The target is a cyclophilin domain protein from Campylobacter. Its site is a patch of strands and loops beside a short helical segment, with aromatic, aliphatic and charged side chains.

Target sequence: MKIVFITQSGKVFATLNDSKISRDFYSLLPLKIELKDYAGAEKYAKLARPLDIRDEPSTDGKKGDISYFAPWGNFVIYYKNQPFYEGIIRLGRFDGDFNAVINSKNVEIKVVK

Starting antibody Fv: VH: EVQLQQSGAELVKPGASVKLSCTASGFNIREEYIHWVKQRPEQGLEWIGRIFQFLDSRKYDPKFQGKATITADTSSNSAYLQLSSLTSEDTAVYYCSRWDYIDGYSYWGQGTLVTVSA VL: DIQMTQSPSSLSASLGGKVTITCKASQDIDDNVAWYQHKPGKGPRLLIHYTDDLAPGIPSRFSGSGSGRDYSFSISNLEPEDIATYYCLQSTSLSTFGGGTKLEIK

Predicted structure:
């Protein structure tokens, strides 16, 4: 599933996994969100509702991952690698350079048809 | 502010069991790993295990399988360590600890001394 | 499970000097190593996260390096406050402490 981030600096494309949780996230689009920073490693925004995490594996956080952190209900973008932690669930990845997203305070996320 | 308050010292007989408590304030224990660590003065630190209540997940070092049971109660914001079939080797200070999900920044309880004496 | 062999078990060094402590894992731990300082009467204090990332508020005279199975931790410009026991910790799926290194400063 293809998605796009609309930023002041341009469009940034990403690909969601074909998983139940990724389809659940996809169903929330379009979204306008304010990205906040945590610990110099991730950009995040709290979602209006929790995603369905049933049967979803926990993962690590690789640079360029788009993930959900279930304990806090956060949409997350990792821009620094970090180890495995229970409750990190990968939704997809950016297709290439994503600095325009990391450097933006507000983004809109839309489906790509 | 984040704090972990542990229960008081225990004096117990060999073969008995003991249950230690760790009560958190300043955060919700459901949302974080809570670790238990054993310290004997000449043996250093040993990781016992962790609980992640959000996913109802428990992990143990194999050396503590069958010895330790870690539980939590979200309503009291508390975690527990039960030690069974106590021997003199279980005489130690036991710490509970929270480790941050991103930067690993750690908060530690004050420790609970368990003394196993006949 | 994963064993962590920490060396040396004790060190004695001079103020302003430098020390290096090593840990060898029994298998590849993919940089999942942390370094802790432990002083009597206090809980352990995180110094280094994920091989070489300084924890918040930790001065740059503490450093870490390594990869695979082999990891190192160094303290430069030793200060009296650095008297402590130091531990490596691996956290791939379970966690394992190294045996510890007692540091004395003369």
């Amino acid at each position: 599933m293809k998605i796009v981030f609309i930023t002041q600096s341009g469009k940034v494309f990403a690909t969601l996994n074909d998983s139940k949780i990724s389809r659940d996230f996809y169903s929330l689009l379009p979204l306008k969100i304010e990205l906040k920073d945590y610990a110099g490693a991730e950009k995040y925004a709290k979602l209006a509702r929790p995603l369905d995490i049933r049967d979803e594996p926990s993962t690590d956080g690789k640079k360029g991952d788009i993930s959900y952190f279930a304990p806090w209900g956060n949409f997350v973008i990792y821009y620094k690698n970090q180890p495995f932690y229970e409750g990190i669930i990968r939704l997809g990845r950016f297709d290439g350079d994503f600095n325009a997203v990391i450097n933006s305070k507000n983004v809109e996320i839309k489906v790509v048809k | 502010e984040v704090q972990l308050q542990q229960s008081g010292a225990e004096l117990v007989k060999p073969g008995a069991s003991v249950k230690l408590s760790c009560t958190a304030s300043g955060f919700n224990i459901r949302e974080e790993y809570i670790h238990w660590v054993k310290q004997r003065p000449e043996q250093g630190l040993e990781w016992i295990g962790r609980i992640f209540q959000f996913l109802d997940s428990r992990k143990y070092d194999p050396k503590f399988q069958g010895k330790a049971t870690i539980t939590a109660d979200t309503s009291s914001n508390s975690a527990y360590l039960q030690l069974s079939s106590l021997t003199s080797e279980d005489t130690a200070v036991y710490y509970c600890s929270r480790w941050d999900y991103i930067d690993g920044y750690s908060y530690w309880g004050q420790g609970t001394l368990v003394t196993v004496s006949a | 499970d994963i064993q962590m062999t920490q060396s040396p078990s004790s060190l004695s060094a001079s103020l302003g000097g430098k020390v290096t402590i090593t840990c060898k894992a029994s298998q590849d731990i993919d940089d999942n190593v942390a370094w802790y300082q432990h002083k009597p009467g206090k809980g352990p204090r995180l110094l280094i996260h994920y091989t070489d990332d300084l924890a918040p508020g930790i001065p740059s005279r503490f450093s870490g390096s390594g990869s695979g199975r082999d990891y190192s931790f160094s303290i430069s410009n030793l200060e009296p406050e650095d008297i402590a026991t130091y531990y490596c910790l691996q956290s791939t799926s379970l966690s394992t402490f190294g045996g510890g290194t007692k540091l004395e400063i003369k």

Binder residues carry H: or L: for the heavy or light chain, target residues have no prefix, and numbering is sequential along each chain. All structures and changes in binding are computed, not measured.

In the starting model, H:Y101 of CDR-H3 lies among Y38, E42, F69, W72, Y85 and I88, hydrogen bonding to E42 and Y78. CDR-H1 and CDR-H2 cover P71, W72, Y85 and E86, while CDR-L2 meets N81 and P83. Each variant is compared with the parent sequence, the best design up to that point.

## Variant 1

The H:L55I + H:Y101L variant is predicted to engage the target far less strongly than the parent sequence. It has no reliable pose. In the parent, H:L55 of CDR-H2 rests against E86. Leucine at H:101 lacks tyrosine's ring and the hydroxyl that reaches E42 and Y78, a plausible cause, although the substitutions are not separated. Neither is kept.

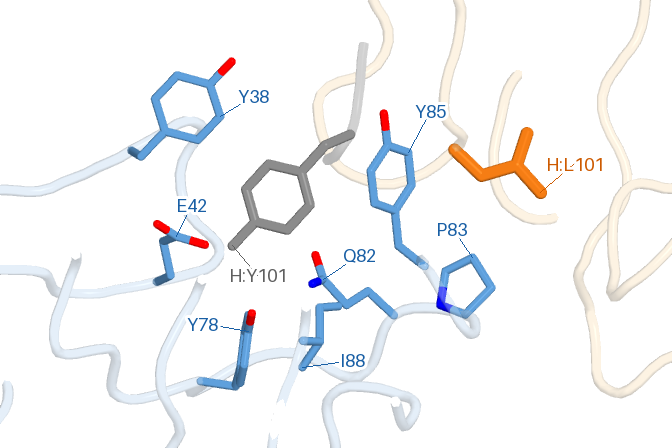
H:Y101L is overlaid on the parent pose near E42, Y78 and Y85, with the old side chain gray, the new one orange and target residues blue. These views use one predicted model apiece and draw its polar contacts as dashes; the text counts only contacts that most of the models share.

## Variant 2

The H:I102V + L:D30R variant looks like a large step backward in predicted binding. In the parent, H:I102 contacts Y38, A39, E42 and Q82, and L:D30 of CDR-L1 grazes K62. Valine shortens the first side chain, and arginine may repel the lysine, but without a dependable model both explanations are tentative. The parent stays.

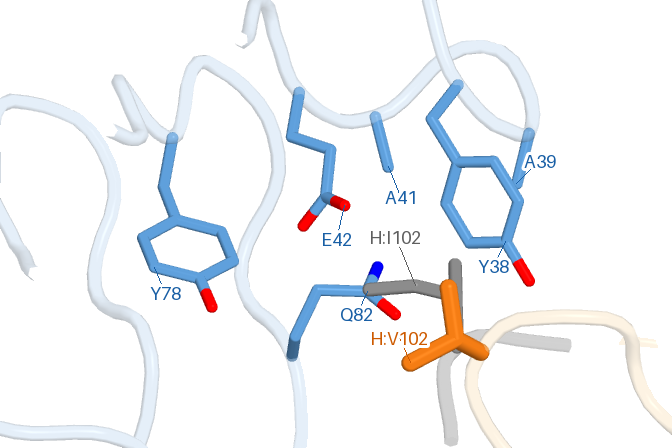
H:I102V is shown with Y38, A39, E42 and Q82.

## Variant 3

Relative to the parent sequence, H:D100A + H:Y101W improves predicted binding. Alanine gives up the aspartate's hydrogen bond to Y38. Tryptophan retains packing against Y85 and I88 but loses the tyrosine's other contacts. These losses do not explain the gain, though removing a negative charge near an acidic part of the site might help. This variant becomes the parent.

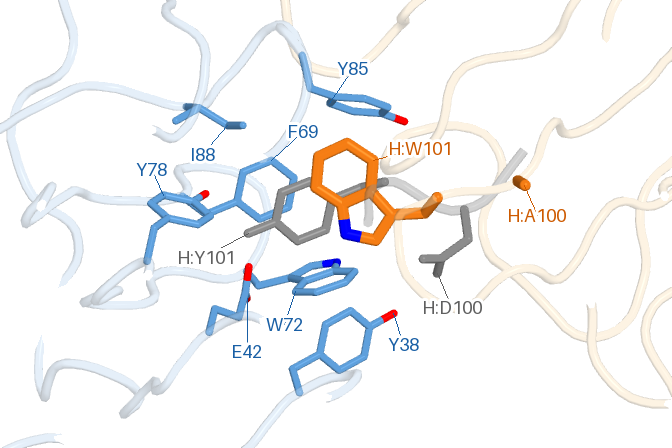
H:D100A + H:Y101W is shown with Y38, E42, Y85 and I88.

## Variant 4

The predicted affinity of H:F52P + H:F54Y + L:T92R decreases sharply. In the parent's CDR-H2, H:F52 lies against P71, Y85 and E86, and H:F54 against A70 and P71, while L:T92 of CDR-L3 skims F84. Proline could distort CDR-H2, but the variant cannot be placed reliably and the cause is unresolved. It is set aside.

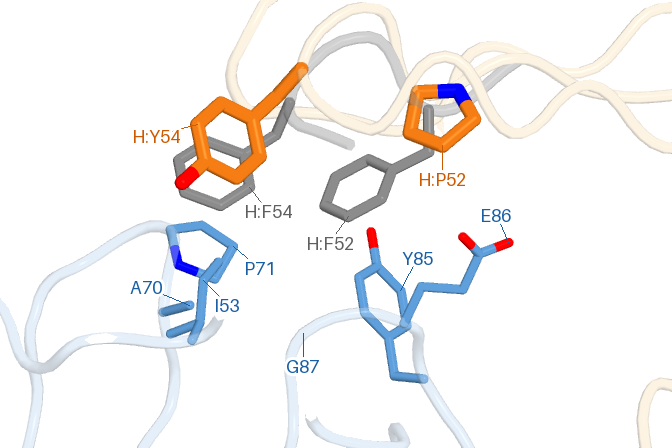
H:F52P + H:F54Y is overlaid on the parent pose near A70, P71, Y85 and E86.

## Variant 5

The H:F54V + L:Y50S variant is modelled as engaging the target less strongly than the parent sequence. Valine reaches P71 but no longer A70, and serine only brushes the N81 to P83 stretch that tyrosine covers. The salt bridge from L:D53 to K80 also disappears. New heavy-chain contacts with P71, Q82 and Y85 apparently fail to compensate for the smaller side chains, and the parent is retained.

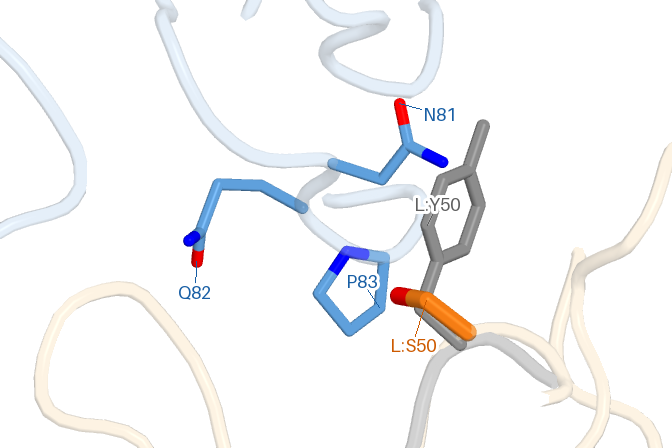
L:Y50S is shown with N81, Q82 and P83, with the parent overlaid on the new pose.

## Variant 6

The H:W101Y + H:I102G variant looks about neutral in predicted binding. Tyrosine recovers its broad aromatic packing and hydrogen bonds to E42 and Y78, adding a backbone bond to Y38. Glycine surrenders most of the isoleucine's contact with Y38, E42 and Q82. Gain and loss may cancel, and the parent is unchanged.

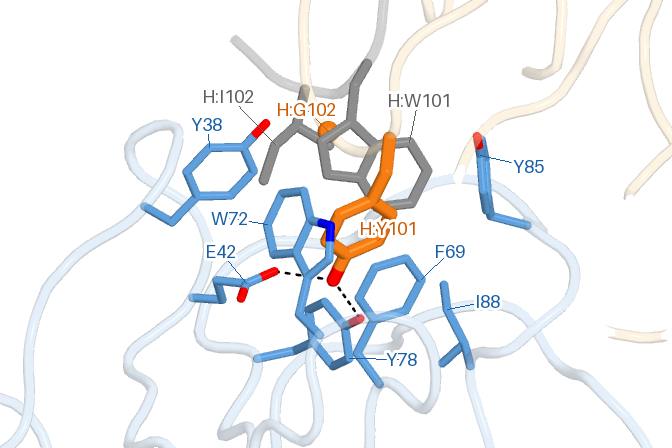
H:W101Y + H:I102G is shown with Y38, E42, Y78 and Y85.

## Variant 7

Relative to the parent sequence, H:E31F + H:F52Y + H:D103W greatly reduces predicted binding. In the parent, H:E31 lightly touches P71, W72 and Y85, H:F52 contacts P71, Y85 and E86, and H:D103 hydrogen bonds to Y38. Every substitution adds bulk, so crowding is possible, but no trustworthy pose supports that reading. None is kept.

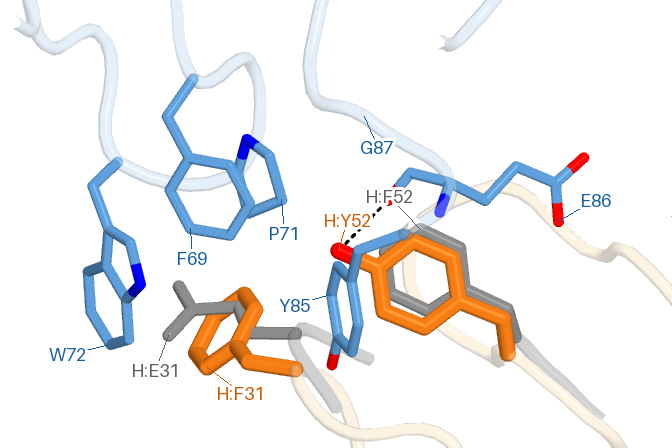
H:E31F + H:F52Y is shown with P71, W72, Y85 and E86.

## Variant 8

The predicted affinity of H:F52L + H:W101Y + L:T92L increases. Where tryptophan packs only against Y85 and I88, tyrosine also reaches F69 and W72 and hydrogen bonds to E42 and Y78. H:L52 keeps only the E86 contact, and L:L92 loses a marginal contact with F84. A hydroxyl-bearing ring appears well suited to this partly polar pocket, though its contribution is not isolated. All three substitutions carry forward.

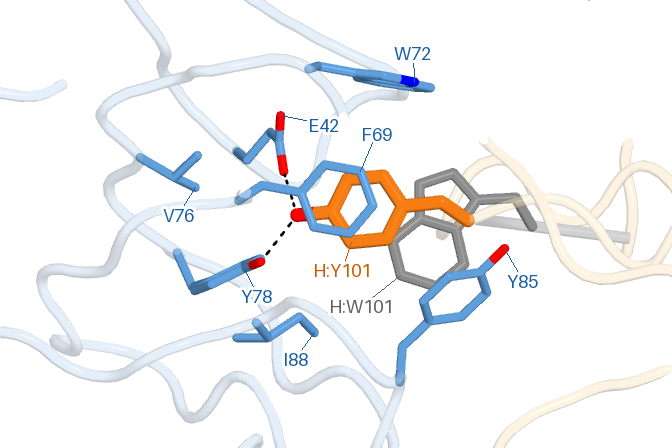
H:W101Y is shown with E42, F69, W72, Y78 and Y85.

## Variant 9

The H:Y33S + H:L52M variant is predicted to engage the target about as strongly as the parent sequence. Serine in CDR-H1 preserves the backbone hydrogen bond and packing with Y85 but loses E86. Methionine extends the leucine's E86 contact to P71 and Y85, perhaps compensating. Elsewhere, H:E32 and H:R50 gain contacts while H:D103 leaves Y38. The parent stays.

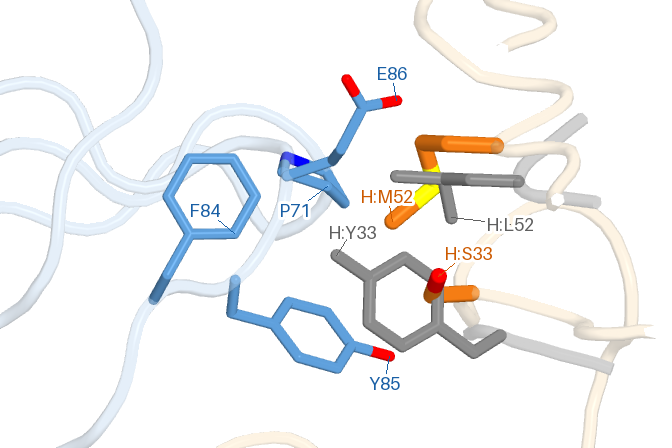
H:Y33S + H:L52M is shown with P71, F84, Y85 and E86.

## Variant 10

The H:E31I + H:W99R + L:V33L variant looks like a major setback in computed binding. Isoleucine adds P71 to the existing W72 contact, and H:R99 makes a backbone hydrogen bond to Y85, which tryptophan only grazes. Neither residue at L:33 steadily contacts the target. The contacts do not explain the decline, which might arise from disturbed packing within the antibody. The variant is dropped.

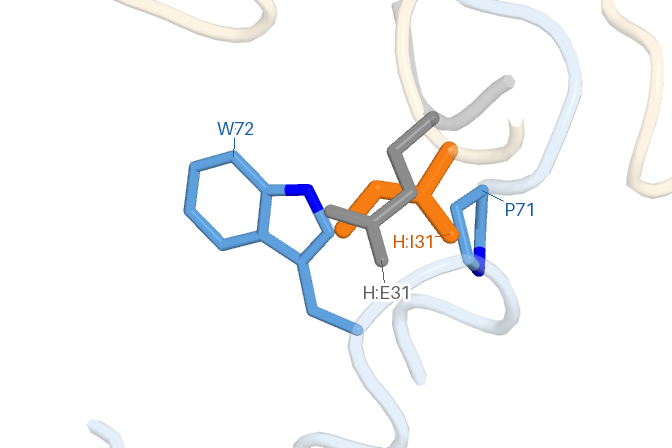
H:E31I is shown with P71 and W72.

## Variant 11

Relative to the parent sequence, H:S57Y + H:Y101L + L:D53E severely reduces predicted binding. Its pose is uncertain. Each substitution puts a polar interaction at risk: H:S57 hydrogen bonds to E86, H:Y101 to E42 and Y78, and L:D53 forms a salt bridge with K80. Leucine at H:101 again accompanies a large loss, and the parent stands.

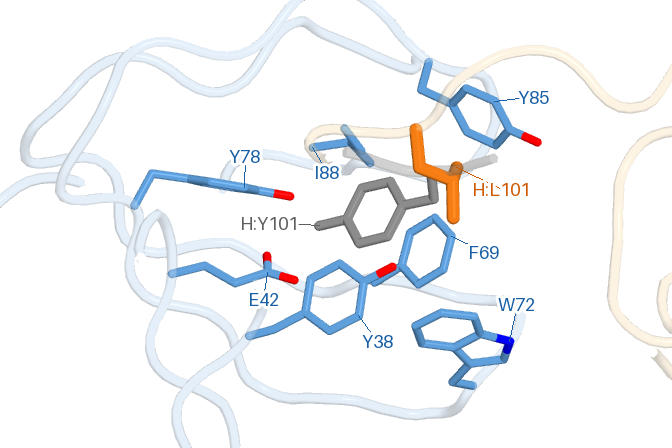
H:Y101L is shown with E42, F69, W72, Y78 and Y85.

## Variant 12

The predicted affinity of H:Y33D + H:I102G decreases steeply. Aspartate keeps the Y85 contacts but loses those with E86, whose negative charge may repel it. Glycine leaves only faint contact with Y38, A39 and Q82, and H:Y101 packing shifts from Y78 to Y38. Glycine's presence in the neutral variant 6 makes aspartate the likelier cause. The pair is not adopted.

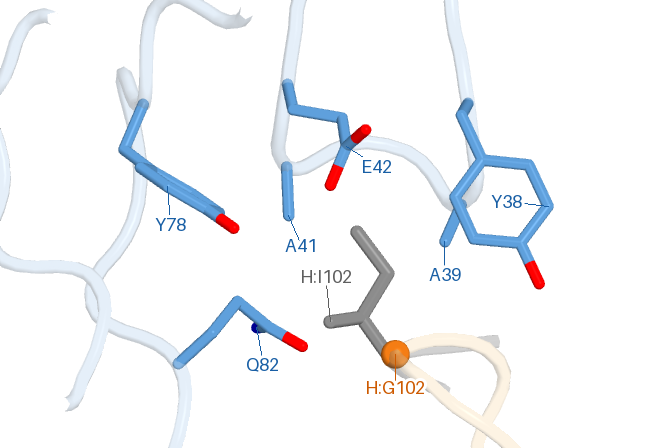
H:I102G is shown with Y38, A39, E42 and Q82.

## Variant 13

The H:E32Y + H:Y33W + L:Y50T variant is expected to engage the target less strongly than the parent sequence. H:Y32 firms up a slight contact with W72, but H:W33 loses the backbone hydrogen bond to Y85. L:T50 retains P83 while giving up N81, Q82 and a hydrogen bond to K62. H:L52 and H:Y101 also lose some packing, suggesting a poorer overall fit. The parent is retained.

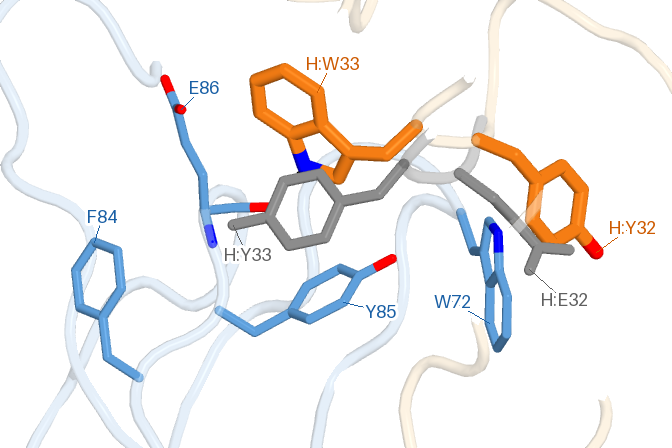
H:E32Y + H:Y33W is shown with W72, F84, Y85 and E86.

## Variant 14

The H:W99V + H:Y101L + L:D30Y variant looks like a large step backward in modelled binding. No reliable complex emerges. In the parent, H:W99 grazes Y85, and L:D30 forms a salt bridge with K62 while lying near the like-charged D60. Losing that bridge may matter, but the steep decline in every variant containing H:Y101L points toward the missing ring. Nothing carries forward.

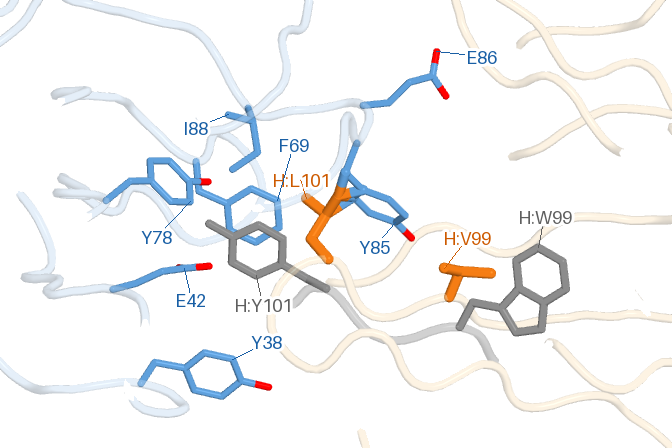
H:W99V + H:Y101L is shown with E42, F69, Y78 and Y85.

## Variant 15

Relative to the parent sequence, H:A100V + H:Y101H does essentially nothing to predicted binding. Histidine keeps F69, W72 and Y85 but loses I88 and the hydrogen bonds to E42 and Y78. Valine rests against Y38, whereas alanine merely skims Y85. An aromatic ring may thus matter more than the hydroxyl, although new packing here and from H:E31, H:E32 and H:I102 could mask a cost. The parent stays.

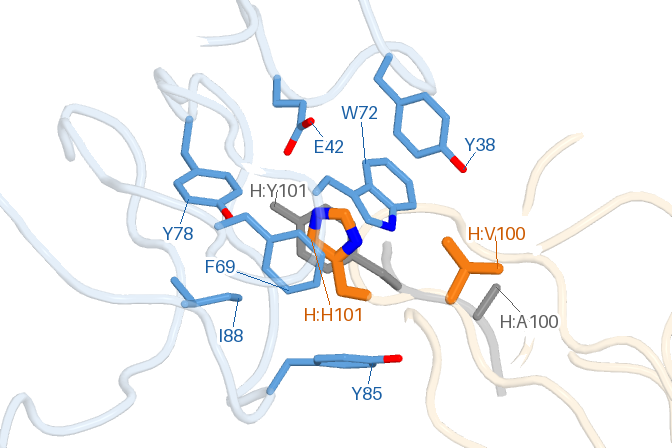
H:A100V + H:Y101H is shown with Y38, F69, W72 and Y85.

## Variant 16

The predicted affinity of H:Y33T + H:I102G increases. Threonine gives up E86 but keeps the Y85 contacts and adds a side-chain hydrogen bond to that residue. Glycine trades isoleucine's packing for a backbone hydrogen bond to Q82, while H:Y101 takes over contact with Y38 from H:D103.

This sequence differs from variant 12 only at H:33, isolating a strong predicted preference for threonine over aspartate. A neutral hydroxyl probably suits the neighborhood of E86 better than another carboxylate does. Both substitutions enter the parent.

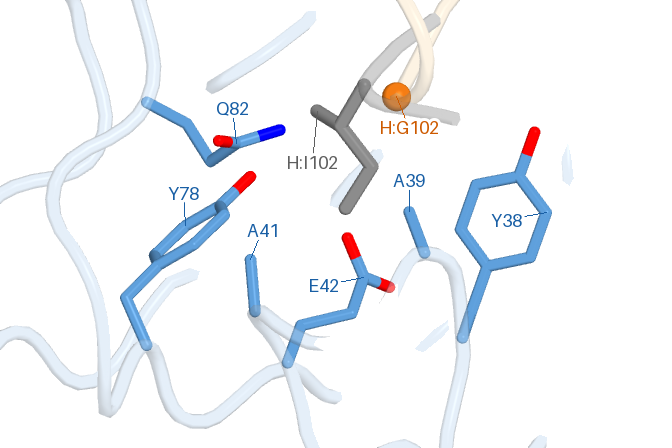
H:I102G is shown with Y38, E42, Y78 and Q82.

## Variant 17

The H:W99R + H:S106D + L:S91D variant is predicted to engage the target less strongly than the parent sequence. Arginine preserves the backbone hydrogen bond to Y85, H:106 still has no steady target contact, and L:91 still only brushes F84. However, H:T33 loses its side-chain hydrogen bond to Y85, suggesting an indirect effect of the new charged residues. The parent is retained.

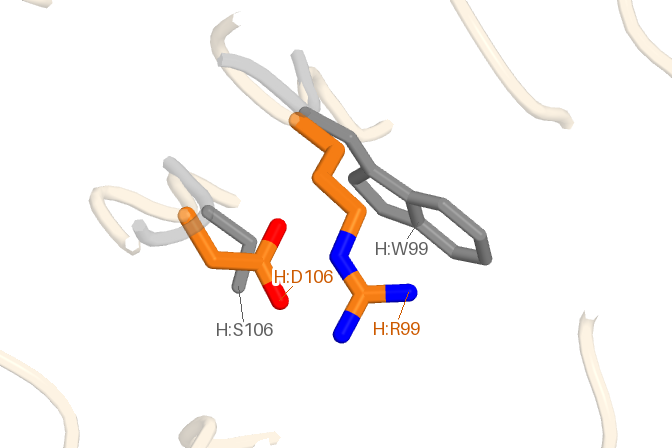
H:W99R + H:S106D is shown, with no target residue close enough to be drawn.

## Final design and site preferences

The best design is variant 16, which is predicted to bind far better than the starting Fv and has a confidently modelled interface. Its net substitutions are H:Y33T + H:F52L + H:D100A + H:I102G + L:T92L.

Final sequence: VH: EVQLQQSGAELVKPGASVKLSCTASGFNIREETIHWVKQRPEQGLEWIGRILQFLDSRKYDPKFQGKATITADTSSNSAYLQLSSLTSEDTAVYYCSRWAYGDGYSYWGQGTLVTVSA VL: DIQMTQSPSSLSASLGGKVTITCKASQDIDDNVAWYQHKPGKGPRLLIHYTDDLAPGIPSRFSGSGSGRDYSFSISNLEPEDIATYYCLQSLSLSTFGGGTKLEIK

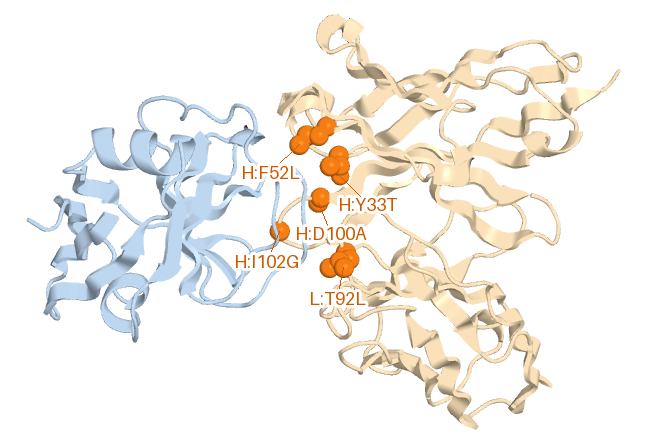
The final complex is shown with the target pale blue, the binder pale orange and side chains that differ from the start as orange spheres.

The predictions favor an aromatic anchor at H:101, particularly tyrosine, which fills the pocket around F69, W72, Y85 and I88 while hydrogen bonding to E42 and Y78. Beside Y85, they favor a small, neutral hydroxyl residue at H:33, with threonine doing best when paired with glycine at H:102. Backbone hydrogen bonds tie H:33 and H:99 to Y85, and H:102 to Q82.

Around this center, the favored design places hydrophobic H:L52 and H:F54 against P71, and meets E86 with positive H:R50 and small, polar H:S57. Aromatic L:Y50 covers N81 to P83, L:N32 hydrogen bonds to the F84 backbone, and acidic L:D30 pairs with K62.

The clearest substitution to avoid is aspartate at H:33. On the evidence of combined substitutions, the predictions also disfavor leucine at H:101, small side chains at L:50, and replacement of H:W99 or L:D30.